# A helical minibinder on the SecDF P1 head subdomain

The surface covered by the binder was a patch of strands, bordered by short helices and loops, on a SecDF P1 head subdomain domain-containing protein. It mixed charged, polar and nonpolar side chains. The binder was a miniprotein of 78 residues in three helices.

Target sequence: MLMMASPAIAQSNAETVVRFTGFLGDLRFSAEQLRAELDNATDDTAQVAIALDEDASAAFALFTRTHLNQPVTMFVCGETAAAPTITAEITSGFAITDPIERDRAAEIVDALNGLQPCPE

Starting binder sequence: QSERELLEILKELFEEFKKAVKRGDIEEAFKIFIRFLKIIVYMEERGLESEEIKRLHNEFQKEFSPVQREERRERRRR

Backbone model:
Amino acid sequence: MLMMASPAIAQSNAETVVRFTGFLGDLRFSAEQLRAELDNATDDTAQVAIALDEDASAAFALFTRTHLNQPVTMFVCGETAAAPTITAEITSGFAITDPIERDRAAEIVDALNGLQPCPE
Amino acid sequence: QSERELLEILKELFEEFKKAVKRGDIEEAFKIFIRFLKIIVYMEERGLESEEIKRLHNEFQKEFSPVQREERRERRRR
């Protein structure tokens, strides 16, 4: 096989369910790195609250510190879910989406918790 | 409402988290942790930060991460 064994080839099997993108970089998390839950639910909408594990929280803290005073776009299951401007390093390990249609938010929660694939 | 009242709620949530883990109610433990994090964010947004709150948050995170890792390991075996 002439395909070179590079370190980058071995890392691509876990599906990204949450991604943050800013001018200075991109940060990706799989379901194994977080837990999700519906929050602020009404009949029509809900938000998806996300708690990152310890290692993911450290990576997110560094990412937000790098992007101080810059916008960052958050994607859940490949769709834009928030676009905050970072005003301080986030060490809480907590992120939350803008309001999403309720049934879709529930499907996203299940996907982020690893119970089903991300919905279309 | 006040920093002291919120700090007491945070301490109660941490104790309830530890109880939930001890009895094996991992779903409840995760819900408690998310509630804890919401209060942390609320306090940070209002400038209600102290070294005591930071220590409590770090301590709770150290308890949460192993629980998450063990739950993932159990799921893979099933």

All structures and changes in binding described here came from computation, not from measurement. Each design was made from, and compared with, the best one so far, called the reference.

## Along the second and third helices

The first design changed binder glutamine 61 to leucine and glutamate 71 to aspartate, both in helix 3. Neither had known partners, because the starting binder could not be placed reliably on the target. The pair was inferior by the score. Placement stayed uncertain, so no contact explained the loss, and neither mutation could be blamed alone.

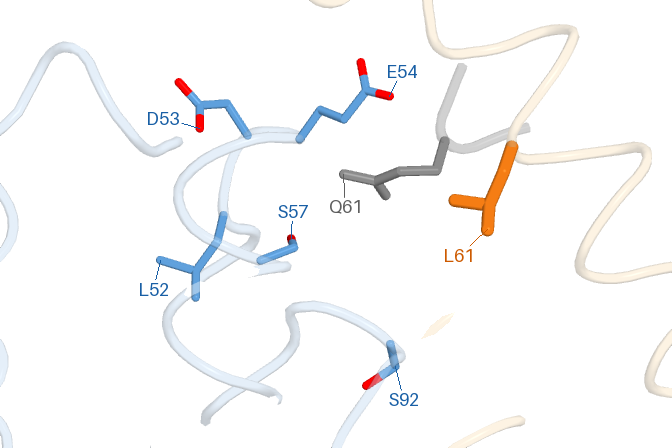
Glutamine 61 to leucine near target Leu52, Asp53, Glu54 and Ser57, with the old side chain gray, the new one orange and target residues blue. In every panel, a dashed line is a polar contact in that particular model; only those that persist from model to model count as bonds in the text.

Farther along helix 3, arginine 72, also without known partners, was changed to lysine. The mutation was predicted to be harmless but no help. It preserved the positive charge and left the binding mode unresolved.

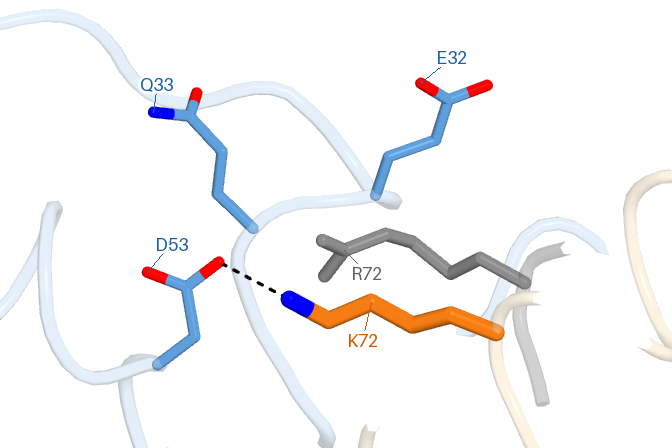
Arginine 72 to lysine, with target Glu32, Gln33 and Asp53.

In helix 2, the mutation of leucine 37 to tyrosine put a larger, aromatic side chain at another position with no established contacts. By the model, this design was less likely to bind. It too lacked a dependable placement, leaving the cause unknown.

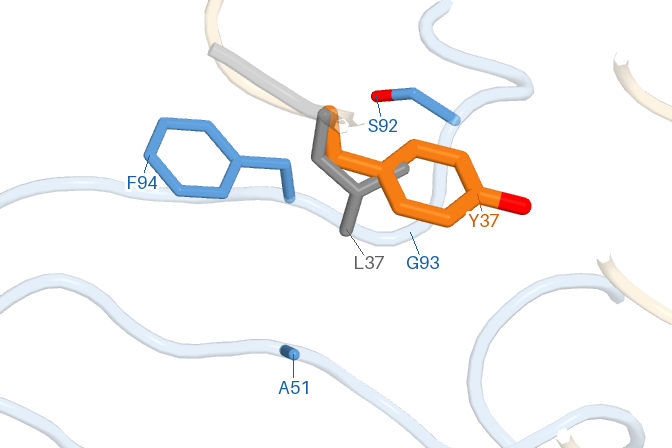
Leucine 37 to tyrosine, with target Ala51, Ser92, Gly93 and Phe94.

Near the end of helix 3, arginine 75 to glutamine removed a charge from a residue whose partners were likewise undefined. This mutation was predicted to strengthen binding greatly, and the design became the reference. The binder now had a credible position, with Gln75 hydrogen-bonded to the backbone of target Asn113. A shorter, neutral amide may have fitted that backbone better than arginine, helping to anchor the helix.

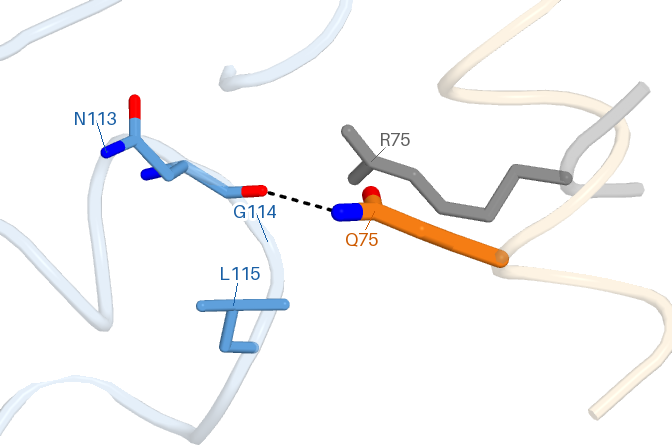
Arginine 75 to glutamine, with target Asn113, Gly114 and Leu115.

## The face of the strands

Binder Lys38, in helix 2, lay against target Asp39 and Phe94 and formed a salt bridge with the aspartate. Changing lysine 38 to arginine was predicted to be harmful. Arginine kept all of these interactions, while binder Lys62 lost its packing against target Glu54. The bulkier head group may have shifted the binder, although the local contacts offered no explanation.

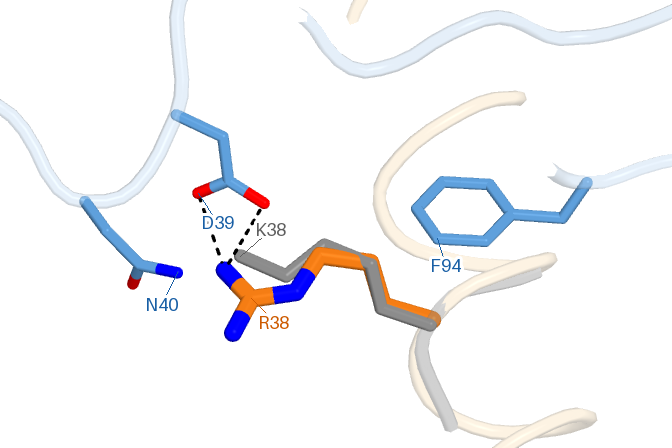
Lysine 38 to arginine, with target Asp39, Asn40 and Phe94.

One turn earlier, binder Ile34 rested on target Arg35, Ala36, Glu37 and Ala51. The design with isoleucine 34 to phenylalanine was superior by the score and took over as the reference. The ring retained those neighbors and also reached target Ala49, Ile50 and Phe94. Small alanine side chains leave room on a sheet, and a broad ring probably filled it better. The gain came despite lost packing between binder Lys38 and target Asp39, and between binder Phe64 and target Arg35.

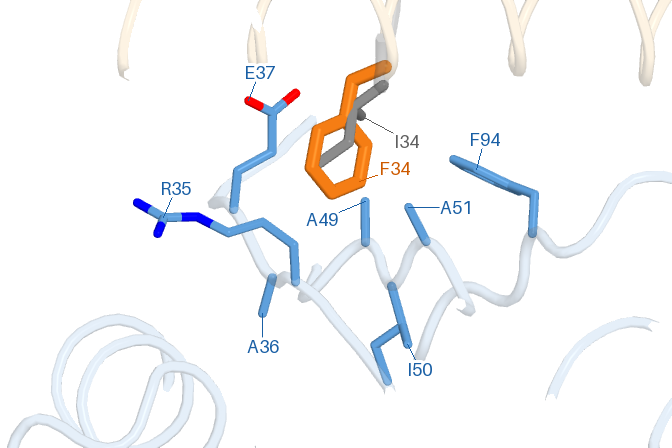
Isoleucine 34 to phenylalanine, with target Arg35, Ala36, Glu37, Ala49, Ile50, Ala51 and Phe94.

## The backbone beside helix 3

Binder Arg72 now donated hydrogen bonds to the backbone of target Ala31, Leu34 and Asn113 and leaned on Glu32 and Asn113, close to the like charge of target Arg35. Changing arginine 72 to methionine left predicted binding about the same, and arginine was retained. Methionine gave up the hydrogen bonds but nestled against Ala31, Glu32 and Asn113. Binder Phe64 and Gln68 also gained contacts around target Leu34 and Arg35. These, with relief from charge repulsion, may have offset the loss.

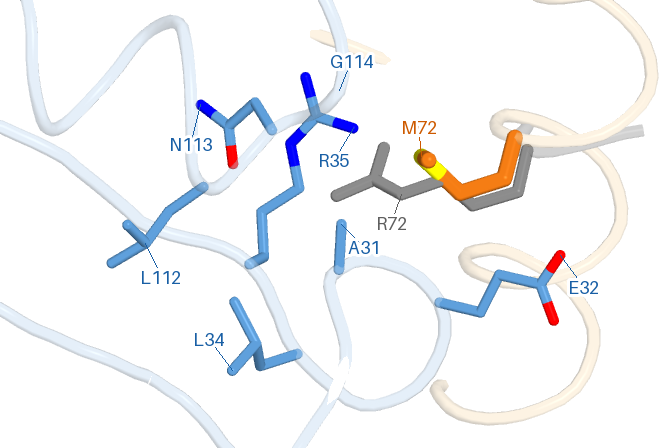
Arginine 72 to methionine, with target Ala31, Glu32, Leu34, Arg35 and Asn113.

The next design changed glutamine 68 to aspartate, replacing a residue that hydrogen-bonded to the backbone of target Leu34. It was predicted to weaken binding. Asp68 formed a salt bridge with target Arg35, and binder Lys38 and Glu44 gained contacts. However, binder Phe34 lost touch with target Phe94, and binder His57 and Gln61 lost their hydrogen bonds to the target backbone. The new ion pair may have drawn the binder into a poorer overall fit.

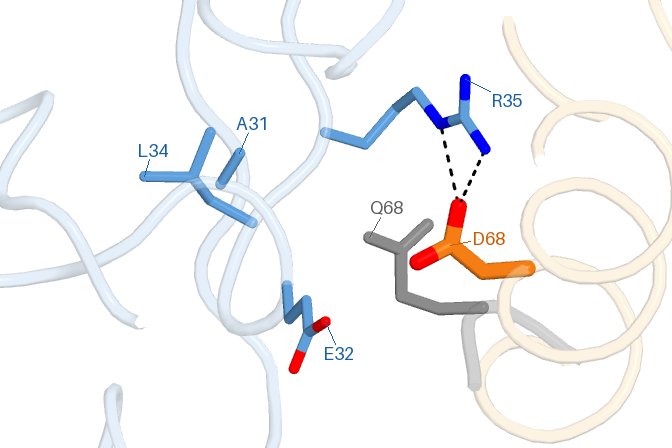
Glutamine 68 to aspartate, with target Ala31, Glu32, Leu34 and Arg35.

Glutamine 61 to leucine was then tried alone. In the reference, Gln61 hydrogen-bonded to target Ser57 and the backbone of Leu52. The mutation was predicted to be helpful and was carried forward. Leu61 lay against target Asp53 and Glu54, and binder Arg72 gained a hydrogen bond to the backbone of target Leu112. Even acidic residues offer carbon atoms for packing, and covering them may have been worth more than polar bonds that compete with water. The earlier loss with this leucine had involved a second mutation and a binder not yet settled on the target.

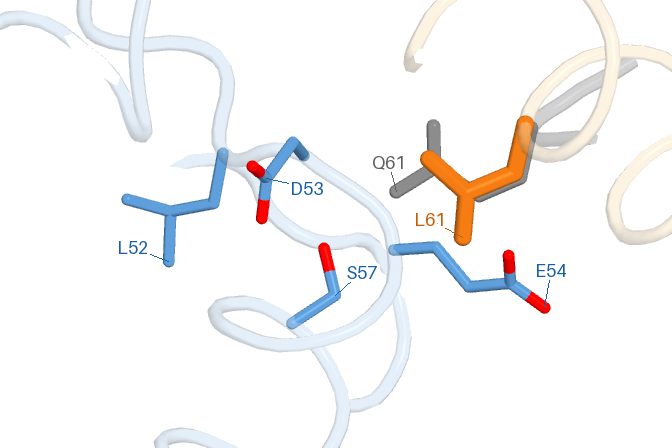
Glutamine 61 to leucine, with target Leu52, Asp53, Glu54 and Ser57.

## Around the target's Glu32 and Arg35

One design combined phenylalanine 30 to asparagine, in helix 2, with arginine 76 to lysine, in helix 3. Phe30 had rested against target Arg35, and Arg76 had formed a salt bridge with target Glu32. By the model, the result was far less likely to bind. Both contacts survived, but binder Lys62 traded its salt bridge with target Glu54 for simple packing, and binder Glu71 paired with Arg35. An aromatic ring can cover an arginine better than a small amide can, which may explain the loss, but the two mutations were not separated.

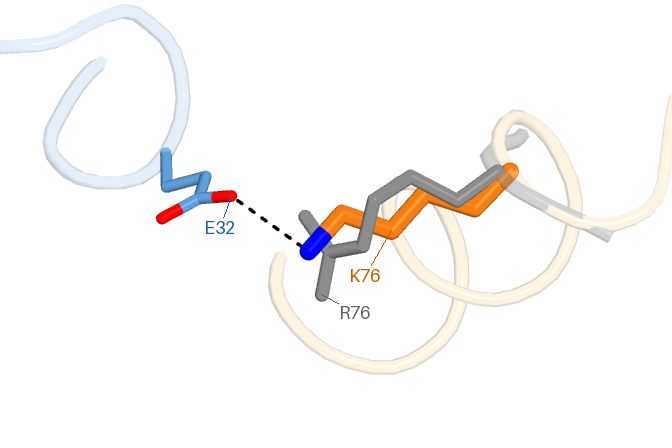
Arginine 76 to lysine, with target Glu32.

Another design changed phenylalanine 30 to leucine and phenylalanine 34 to histidine. Phe30 touched target Arg35, while Phe34 spanned the strands from Arg35 to Phe94. The pair was far inferior by the score, and the complex no longer had a trustworthy arrangement. Polar histidine may have been ill suited to the alanine-rich patch, and leucine removed the ring beside Arg35. Either could have contributed.

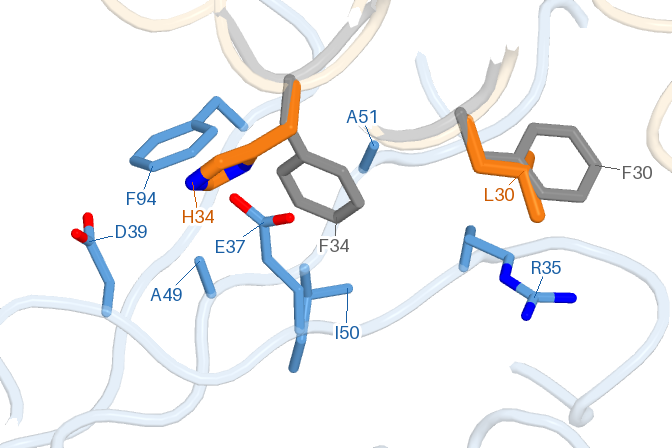
Phenylalanine 34 to histidine and phenylalanine 30 to leucine, laid onto the earlier design's pose, with target Arg35, Glu37, Ala49, Ala51 and Phe94.

In helix 3, glutamate 63 to alanine was paired with glutamine 68 to leucine. Glu63 had no lasting partner on the target, whereas Gln68 now hydrogen-bonded to the backbone of target Ala31 and Leu34. Together the mutations were predicted to strengthen binding, and both entered the reference. Leu68 settled against target Gln33 and Leu34, and Ala63 stayed clear of the target. Binder Phe64 regained target Arg35 and binder Gln75 added a hydrogen bond to the backbone of Gly114, while Arg72 lost its bond to Leu112. Nonpolar packing at position 68 was a plausible cause, though alanine also favors helix formation and its share was not isolated.

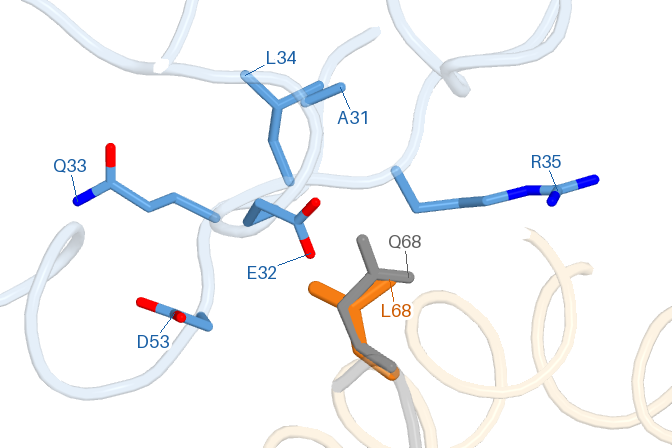
Glutamine 68 to leucine, with target Ala31, Gln33, Leu34 and Arg35.

## Across the binder's helices and tail

Arginine 4 to glutamate, in helix 1, was tested with asparagine 58 to lysine, in helix 3. Neither original residue touched the target consistently. The design was about equal by the score and was not kept. The replacements found no partners either, which probably explained the indifference to their charges.

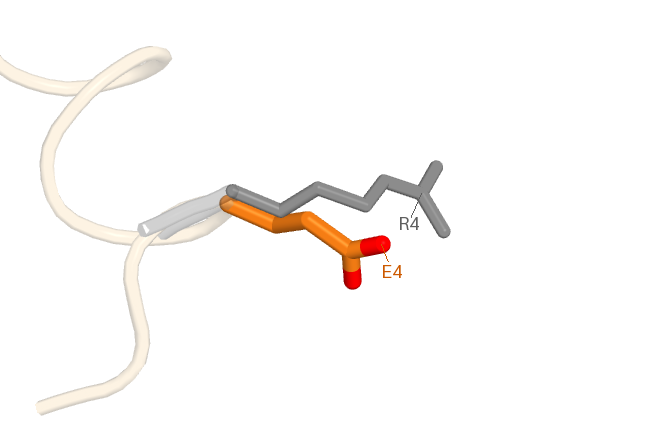
Arginine 4 to glutamate, with no target residue close enough to be drawn.

Arginine 72 to leucine again replaced the residue that bonded to the backbone of target Ala31, Leu34 and Asn113 and lay against Glu32 and Asn113. This mutation was predicted to be very harmful. Leu72 reached only Glu32, and binder Gln75 lost its hydrogen bonds to target Asn113 and Gly114, although Leu68 gained contact with Arg35. Methionine and lysine, tolerated in earlier references, are both long and unbranched. Leucine was perhaps too short and branched to hold this end of the helix in place.

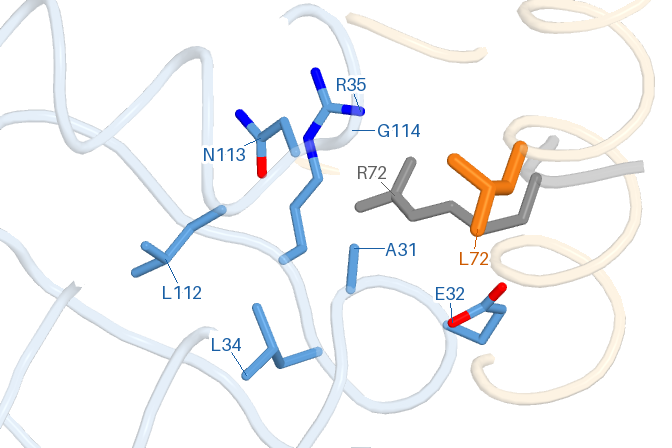
Arginine 72 to leucine, with target Ala31, Glu32, Leu34, Asn113 and Gly114.

In helix 2, binder Lys31 only grazed target Glu37. Changing lysine 31 to arginine made no appreciable difference to predicted binding, so lysine stayed. The arginine was just as marginal a neighbor, apparently too peripheral to matter.

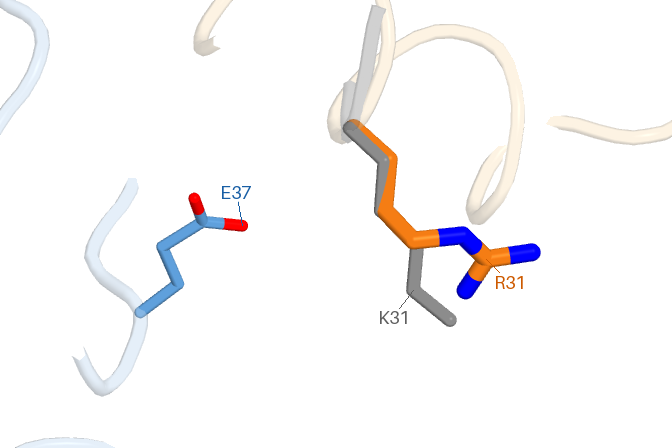
Lysine 31 to arginine, with target Glu37.

The binder's own Arg35, also in helix 2, had no persistent contact with the target. With arginine 35 to glutamine, the design was about as likely to bind, by the model, and the reference stood. Glutamine also stayed off the target, suggesting that this charge played little part in recognition.

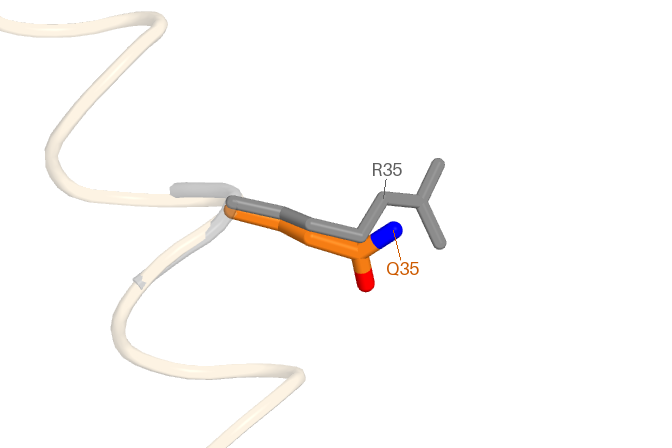
Binder arginine 35 to glutamine, with no target residue near enough to be drawn.

Arginine 78 to glutamine altered the binder's terminal residue, which held no steady contact with the target. The mutation was predicted to be neutral and was not adopted. Gln78 was equally unengaged, as might be expected of a loose chain end.

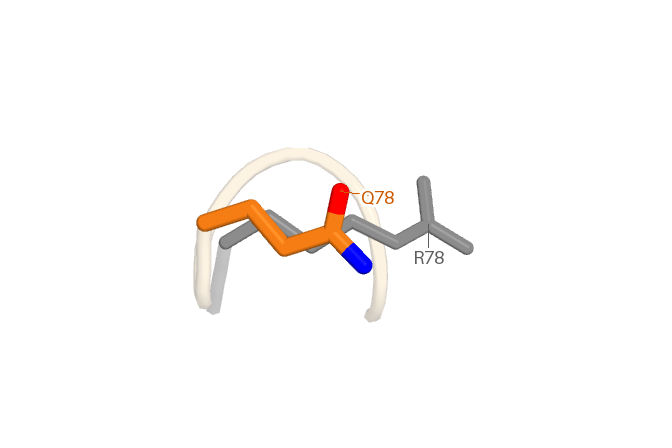
Arginine 78 to glutamine, with no target residue within drawing range.

Phenylalanine 30 to aspartate was combined with leucine 37 to glutamine. Phe30 had covered target Arg35, and Leu37 had sat against target Ala51 and Phe94. The pair was predicted to weaken binding severely, and the binder could no longer be positioned with confidence. Making two nonpolar contacts polar probably undermined the face of helix 2, despite the chance for aspartate to pair with Arg35. The individual costs remained unknown.

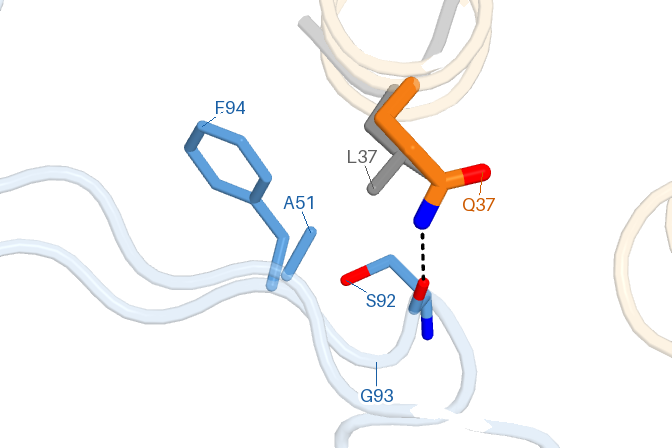
Leucine 37 to glutamine, with target Ala51, Ser92, Gly93 and Phe94.

## The interface as a whole

The best design carried isoleucine 34 to phenylalanine, glutamine 61 to leucine, glutamate 63 to alanine, glutamine 68 to leucine and arginine 75 to glutamine. It was far superior to the start by the score, and its interface was predicted with confidence.

Final binder sequence: QSERELLEILKELFEEFKKAVKRGDIEEAFKIFFRFLKIIVYMEERGLESEEIKRLHNEFLKAFSPVLREERREQRRR

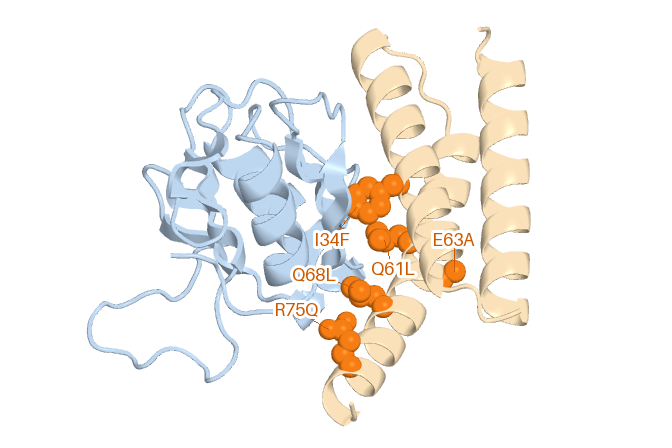
The final complex, with the target pale blue, the binder pale orange and the side chains that differ from the start as orange spheres.

On helix 2, the predictions favored a nonpolar face over the target's strands. Binder Phe34 covered the patch around target Ala36, Ala49, Ala51 and Phe94, flanked by Leu37 and by Phe30 against target Arg35. Lysine was preferred to arginine at position 38, opposite target Asp39.

On helix 3, they favored leucine at position 61 against target Asp53 and Glu54 and, in combination with Ala63, leucine at 68 against Gln33 and Leu34. Position 72 appeared to need a long side chain, and position 75 did best with a neutral amide bonded to the target backbone at Asn113 and Gly114. Salt bridges from binder Glu27, Lys62 and Arg76 to target Arg35, Glu54 and Glu32, respectively, accompanied this packing, though none was tested alone.

The predictions argued against leucine at 72, aspartate at 68, tyrosine at 37 and, on the evidence of paired mutations, polar residues at 30, 34 and 37. Changes at the peripheral positions 4, 31, 35, 58 and 78 offered no predicted benefit.